User: A tyrosine sits on a helix of the GSKIP domain-containing protein from Triatominae, amid a patch rich in leucines. How does this nanobody meet that site?

Target: MDDNSPEHDWRAEAAAVVQDVQELVKDISVSSDLQSSNKVIFLNLTTLENNSFTVELSTLGFRIVGSAHNSVNEITSYDQHYYDTPYALLSKVSQSFHERLSSCLAEKLLALGE

Starting nanobody: EVQLVESGGGLVQPGGSLRLSCAASGFLIKFYLMSWVRQAPGKGLEWIGRITPEGDTLYNPSLKSLVTISRDNSKNTLYLQMNSLRAEDTATYYCARLPLMYSLLAGNSLDAMQYWGQGTTVTVSS

Here is the predicted structure of the unmutated complex.
């Protein structure tokens, strides 16, 4: 399924994802080692539990493609699933995610919509 | 550049139906919480409802029977279907993007909306 523009800026989309997710994980960043394109980009994720993953982002959504940073590991079967959001992916791979999300949301509501 | 552009407003007779569109650019709506809000002349903003990335909808209870929110992710477009329109439904209708974190809530935090469209005006005239 194509995007709704002549050429989607996946680097900008990935940057927005990093900004949305960074306080909910130990670390997340755009991979500089894995080749990206106008159709797909890769993120390096470290969960609150110190587990590392490589995540593929495309119009299909978010998919775990590796069990380490900068790594595409074809043998991991649960990574065939496309998640609609980074939150859905994190709910699967980070036991502390939901509690951290609730805490962060409470903080933002107290700060009055920032 | 993020943009939201509403369309489909206009003059409609009471009892009529109308479908509004919100074309998004600069981001994929499938990844965000998207909402509809309206403002009647001389009144404050009234939240209508929202749709989550998973496709789950939630509506203002006072409007629930009159409206349906949907989207077409392939066209990056959000829709508002309105039925049985009345004079009190005369308003400027806006779509807005909310941070994904707010999907744990109803999504009616108007102060948390990141981007707003310019609005499209619906006039229900007897």

Model: That tyrosine is target Y87, and it hydrogen-bonds to the backbone of binder M101 in the CDR3 loop. Binder L100 rests against it too, while M101, Y102, L104 and L105 cover a helical face formed by target L101, L105, K108 and L109. In CDR1, binder L28 lies against target H8 and W10, K30 bonds to the backbone of target T59, and F31 meets target L57, G61 and F62.

Numbering runs sequentially along each chain, with no antibody scheme. Every structure and binding effect here is computed rather than measured.

User: Does F27L+Y102K make the nanobody a weaker binder?

Model: Yes, it is predicted to be far weaker. Binder F27 only grazes target H8 and E13, but Y102 lies on target L105 and L109. The mutant has no reliable pose. A charged lysine plausibly suits those leucines poorly, though either mutation could be responsible.

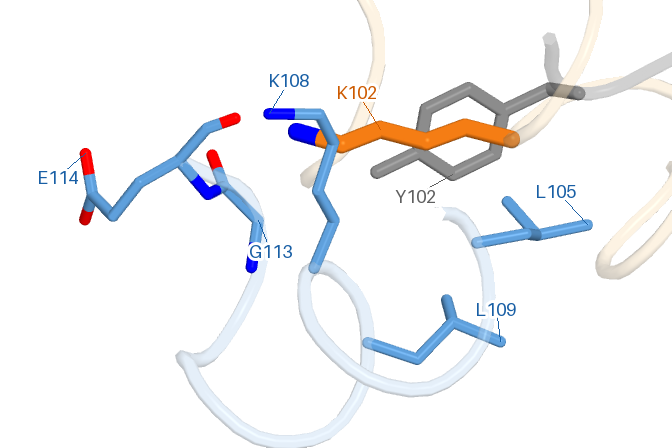
Y102K is overlaid on the earlier pose near target L105 and L109, with the old side chain gray, the new one orange and target residues blue. Throughout, dashed lines are the polar contacts of just the one model drawn; a bond that most other predictions lack is treated as absent in the text.

User: Rate M101I as positive, negative or null for affinity.

Model: Negative, by prediction. Binder M101 nestles among target Y87, L101, L105 and K108, and with isoleucine the binding geometry becomes uncertain. A branched side chain may fit less readily than flexible methionine in this particular loop sequence.

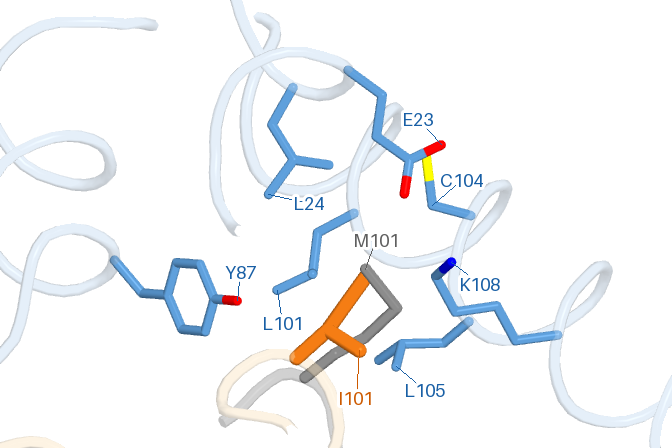
M101I is shown among target Y87, L101, L105 and K108.

User: If L28I+Y102H were made, would it lose grip on the target?

Model: Yes, its predicted grip loosens greatly. Binder L28 touches target H8, W10 and T59, and Y102 covers target L105 and L109, but neither replacement can be placed with confidence. Altered branching at 28 or a smaller, more polar ring at 102 could spoil the fit.

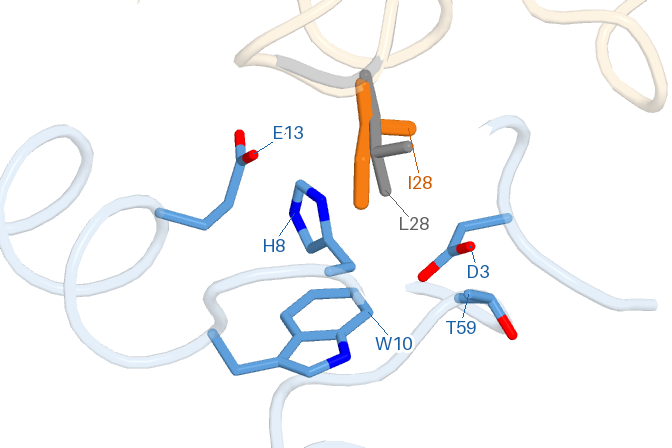
L28I is overlaid on the earlier pose beside target H8, W10 and T59.

User: Any binding benefit from L100Q+D111H?

Model: None, it is a predicted liability. Binder L100 sits against target T85, P86 and Y87, whereas D111 has no lasting contact. The mutant's pose is unresolved, so it is only an inference that polar glutamine is a poor partner for those proline and tyrosine rings.

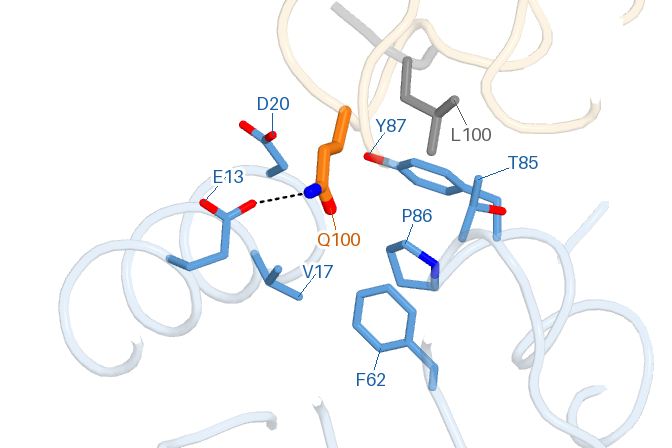
L100Q appears with target T85, P86 and Y87.

User: Predict the consequence of L100P+Y102A for target engagement.

Model: Probably much weaker engagement, and no dependable pose emerges. Proline constrains the binder backbone beside target P86 and Y87, and alanine removes the ring covering target L105 and L109. Either could cost nonpolar contact.

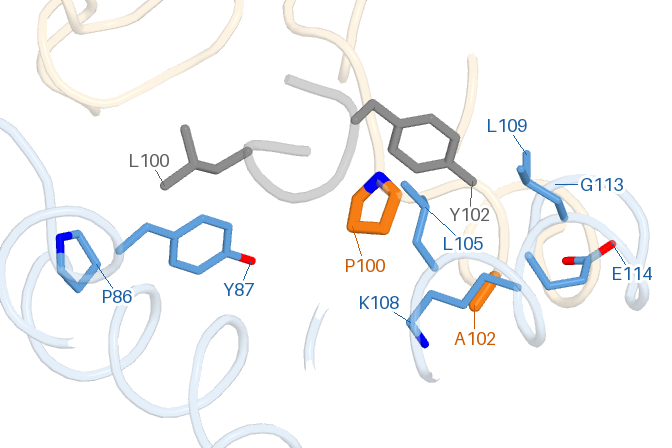
L100P+Y102A is overlaid on the earlier pose near target P86, Y87, L105 and L109.

User: Does K30R+S109N weaken binding?

Model: No, predicted binding is stronger, and this mutant replaces the start as the working design. Binder R30 keeps lysine's hydrogen bond to the target T59 backbone and adds a salt bridge to target D84. Binder position 109 just brushes target L109 before and after. Arginine's broad charged group can serve several partners at once, a plausible explanation, although neither mutation is tested alone.

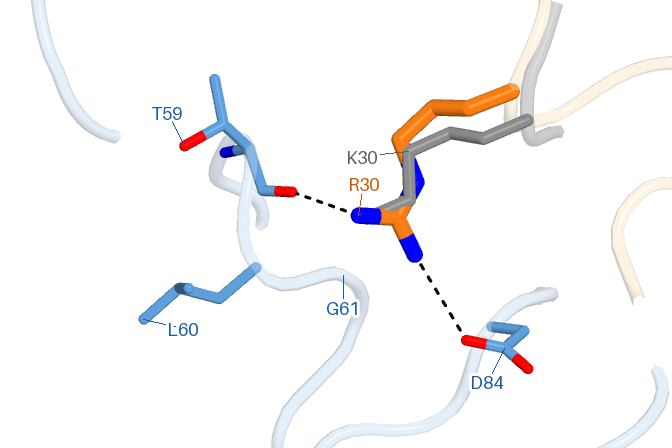
K30R is shown beside target T59, L60, G61 and D84.

User: Is Q114M positive, negative or null for affinity?

Model: Strongly negative in the prediction. Binder Q114 makes only glancing contact with target D20, and the methionine mutant cannot be positioned reliably. So faint a contact does not explain so large a loss.

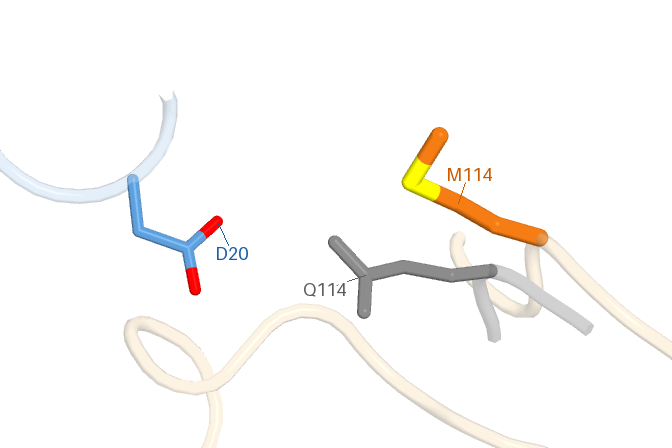
Q114M appears near target D20.

User: Would F27I+L104V loosen the grip?

Model: Yes, the modelled grip loosens. Binder I27 settles against target E13, which F27 only skims, but shortening binder L104 gives up target L101 and most contact with target L105. Elsewhere, binder Y32 gains contact with target E13, and binder L100 and Y115 gain hydrogen bonds to target D20 and Q19 respectively, while binder Y102 loses target L112. The lost leucine coverage may outweigh those gains.

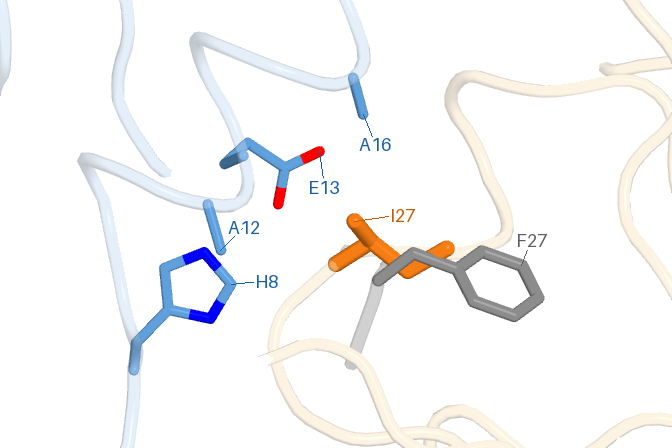
F27I is shown with target H8, A12, E13 and A16.

User: Is there any binding benefit from M101I+Y102F?

Model: Yes, a predicted benefit, and both mutations join the working design. Binder I101 retains the backbone bond to target Y87 and methionine's other neighbours, while F102 touches target L105 and L112 just as tyrosine does. Shedding the hydroxyl may suit that greasy surface. Since M101I alone is unfavorable in the starting design, either F102 compensates or isoleucine's effect depends on the surrounding sequence.

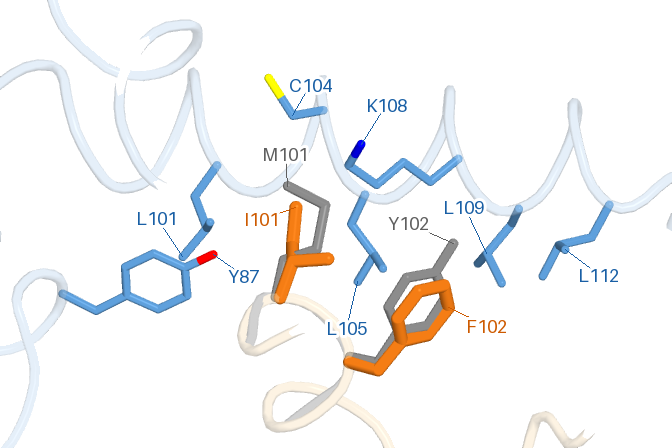
M101I+Y102F appears against target Y87, L101, L105, K108 and L112.

User: What should L98A+A106P do to target engagement?

Model: Engagement is expected to strengthen, so both are carried forward. Neither binder position has a steady target contact before or after, leaving the gain unexplained by contacts. A smaller residue at the base of CDR3 and a proline within it might favor the bound loop shape.

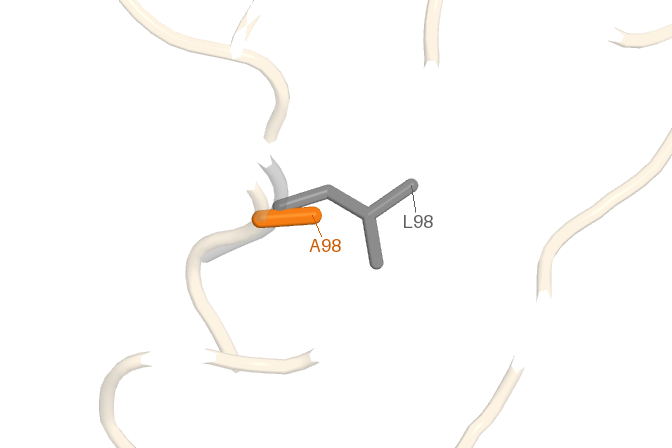
L98A is shown with no target residue close enough to draw.

User: Does P53Y+I101E make it a weaker binder?

Model: Yes, far weaker by prediction, with no trustworthy pose. Binder P53, in CDR2, rests on target T85, and I101 lies among target Y87, L101, C104, L105 and K108. Burying glutamate there is probably costly despite the nearby lysine, and the bulky tyrosine at 53 may also interfere.

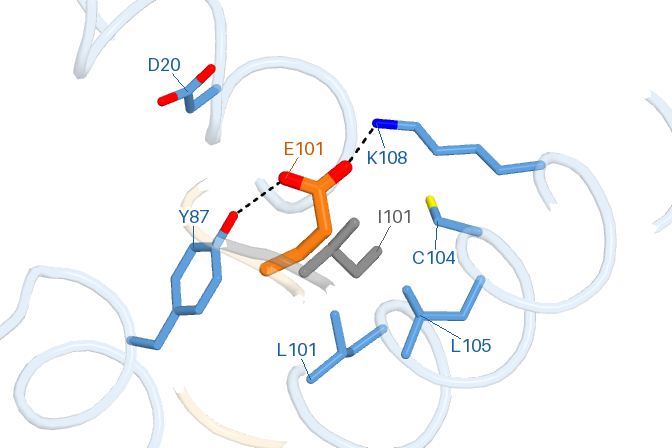
I101E is shown among target Y87, L101, C104, L105 and K108.

User: How would you rate L28S+F31Y for affinity?

Model: Strongly negative, as computed. Binder L28 lies against target H8 and W10 and bonds through its backbone to target E13, while F31 fits against target E13, L57, G61 and F62. The mutant's placement is uncertain. Serine offers little surface to the tryptophan, and tyrosine's hydroxyl may lack room or a partner.

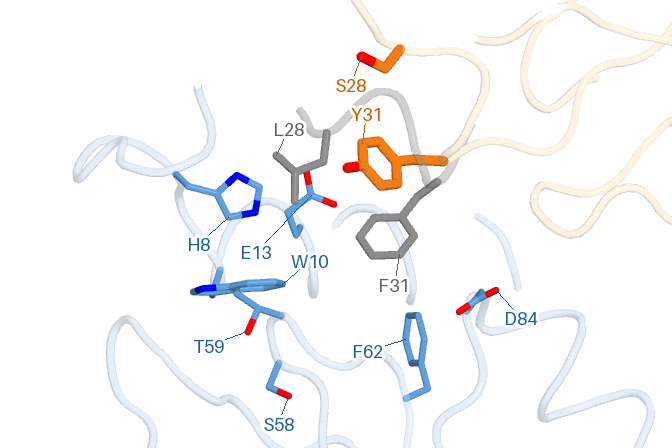
L28S+F31Y appears with target H8, W10, E13 and F62.

User: If S103A were made, would it lose grip?

Model: No, its predicted grip stays about the same. Neither serine nor alanine at this binder position holds a target contact, suggesting the hydroxyl is dispensable. The working design keeps S103.

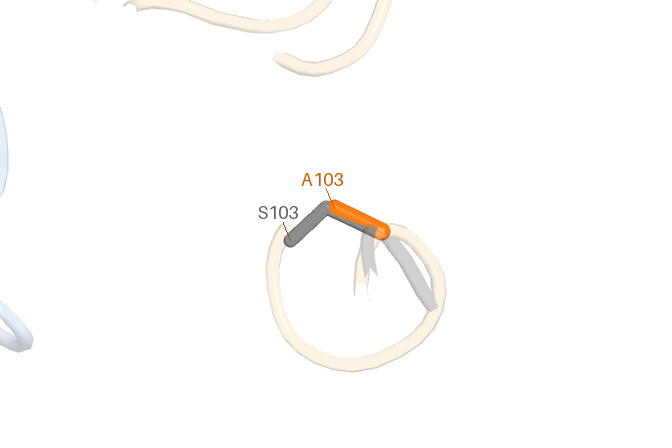
S103A is shown with no target residue within drawing range.

User: Does L110P bring any binding benefit?

Model: Yes, a computed benefit, and it enters the working design. Neither binder L110 nor P110 touches the target consistently, so contacts offer no explanation. Proline may stiffen CDR3 in a useful shape, reducing the cost of ordering it on binding.

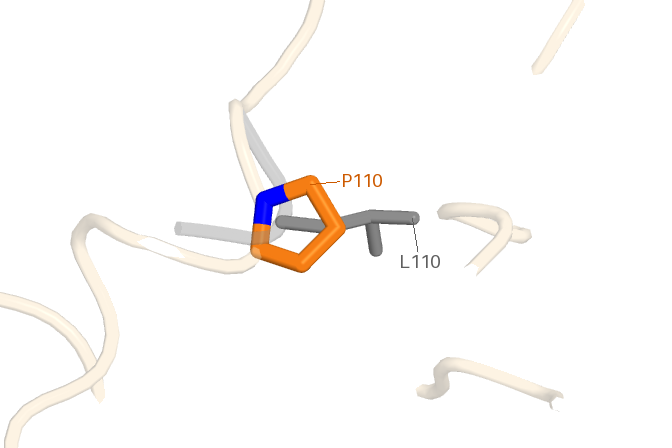
L110P is shown with no target residue near enough to include.

User: Predict how L100F affects engagement.

Model: Probably much weaker engagement. Binder F100 keeps leucine's contacts with target P86 and Y87 and also reaches target V17 and D20, while binder E54 gains target D84. However, binder L28 loses its backbone bond to target E13, and binder Y32 loses contact with target E13 and A16. The larger ring may shift the nanobody enough to unseat part of CDR1.

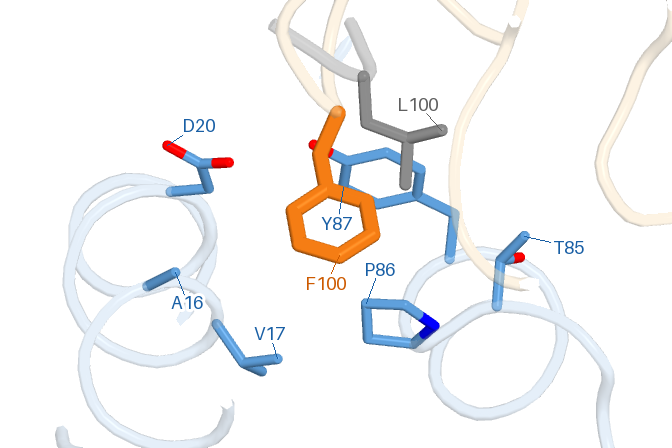
L100F appears among target V17, D20, P86 and Y87.

User: Is the nanobody a weaker binder with F31R?

Model: Yes, it is expected to be much weaker. Binder F31 is surrounded by target W10, E13, L57, G61 and F62, and the arginine mutant finds no convincing pose. This largely nonpolar pocket seems to prefer a plain aromatic ring to a charge, even with a glutamate nearby.

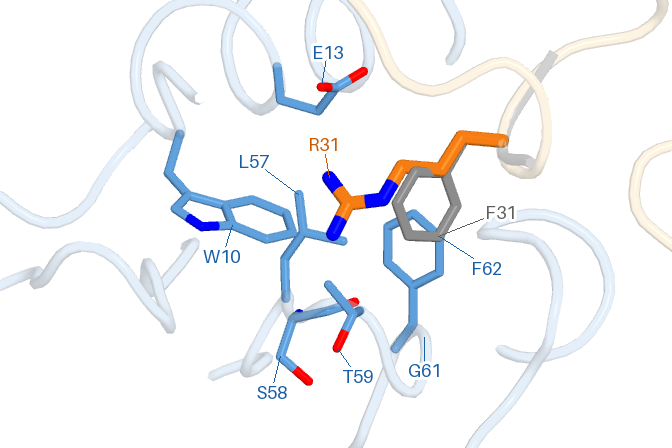
F31R is overlaid on the earlier pose among target W10, E13, L57 and F62.

User: Rate F27K+R30N for affinity.

Model: Strongly negative, the prediction says. Binder F27 only grazes target E13, but R30 bonds to the backbones of target T59 and L60 and pairs with target D84. The new contacts cannot be assigned. Asparagine lacks arginine's reach and charge, a likely cost, though the lysine may contribute.

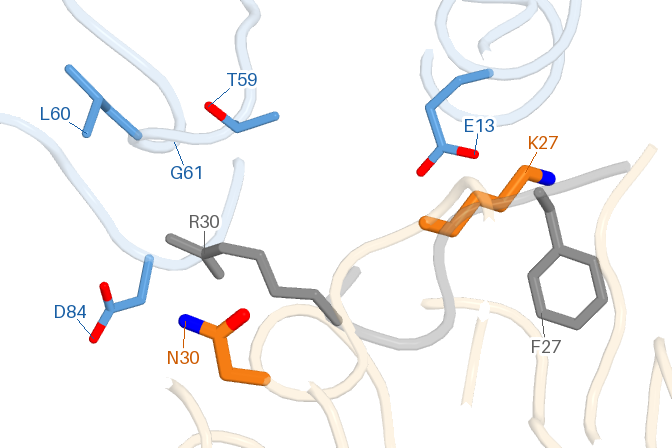
F27K+R30N is shown with target E13, T59, L60 and D84.

User: Would L100Y+I101F lose grip on the target?

Model: Yes, its computed grip loosens sharply. Binder Y100 keeps target Y87 but loses P86. Binder F101 still lies along the target helix and touches Y87, yet its backbone bond to that tyrosine is gone. Binder Y32 also loses target A16, and binder F102 loses target L105 and K108. The added rings probably crowd the interface.

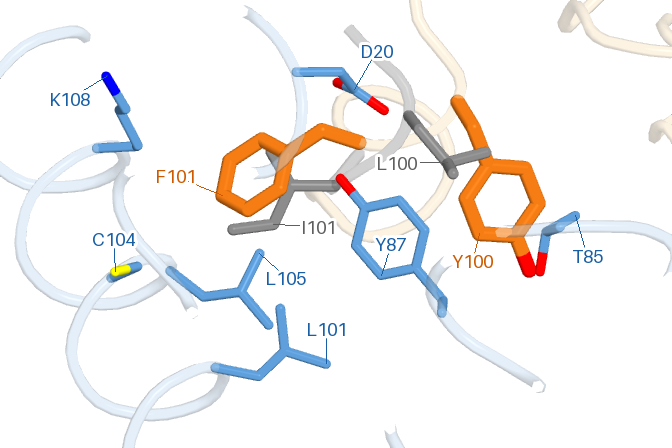
L100Y+I101F appears beside target Y87, L101, L105 and K108.

User: Which design comes out best overall?

Model: The working design carrying K30R+L98A+M101I+Y102F+A106P+S109N+L110P. It is predicted to bind far better than the start, and its interface is modelled with confidence.

Its sequence is: EVQLVESGGGLVQPGGSLRLSCAASGFLIRFYLMSWVRQAPGKGLEWIGRITPEGDTLYNPSLKSLVTISRDNSKNTLYLQMNSLRAEDTATYYCARAPLIFSLLPGNNPDAMQYWGQGTTVTVSS

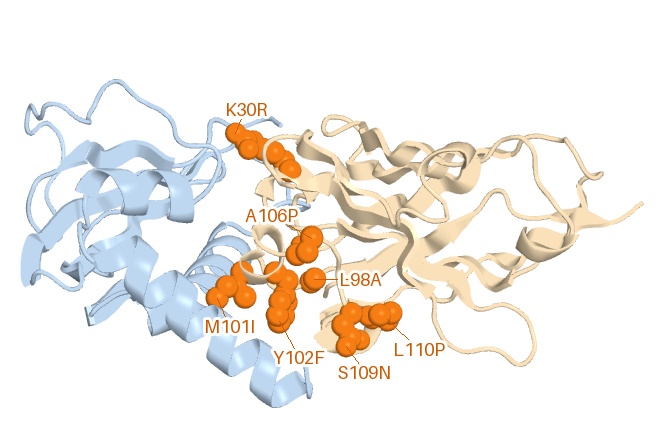
The whole final complex shows the target in pale blue and the binder in pale orange, with side chains that differ from the start as orange spheres.

User: What does this target want from a binder?

Model: The predictions favor closely fitted nonpolar side chains supported by a few polar anchors. In CDR3, that means leucine at 100 against target P86 and Y87, and an aliphatic residue at 101 whose backbone can bond to target Y87. Isoleucine is favored there when paired with F102. Binder F102, L104 and L105 then cover the target's leucine-rich helix. Away from the contacts, proline at 110 is favored, as are A98 and P106 together, perhaps for loop shape.

In CDR1, the predictions favor leucine at 28 against target H8 and W10, arginine at 30 reaching target D84 and the T59 and L60 backbones, and phenylalanine at 31 beside target L57 and F62. Binder Y32 adds a hydrogen bond to target E13, and P53 in CDR2 rests on target T85.

They argue against charged or strongly polar side chains at binder 28, 31 and 100 to 102, although much of that evidence comes from paired mutations. They also disfavor methionine at 114 and aromatic rings at 100, where extra bulk comes with lost contacts elsewhere in the interface.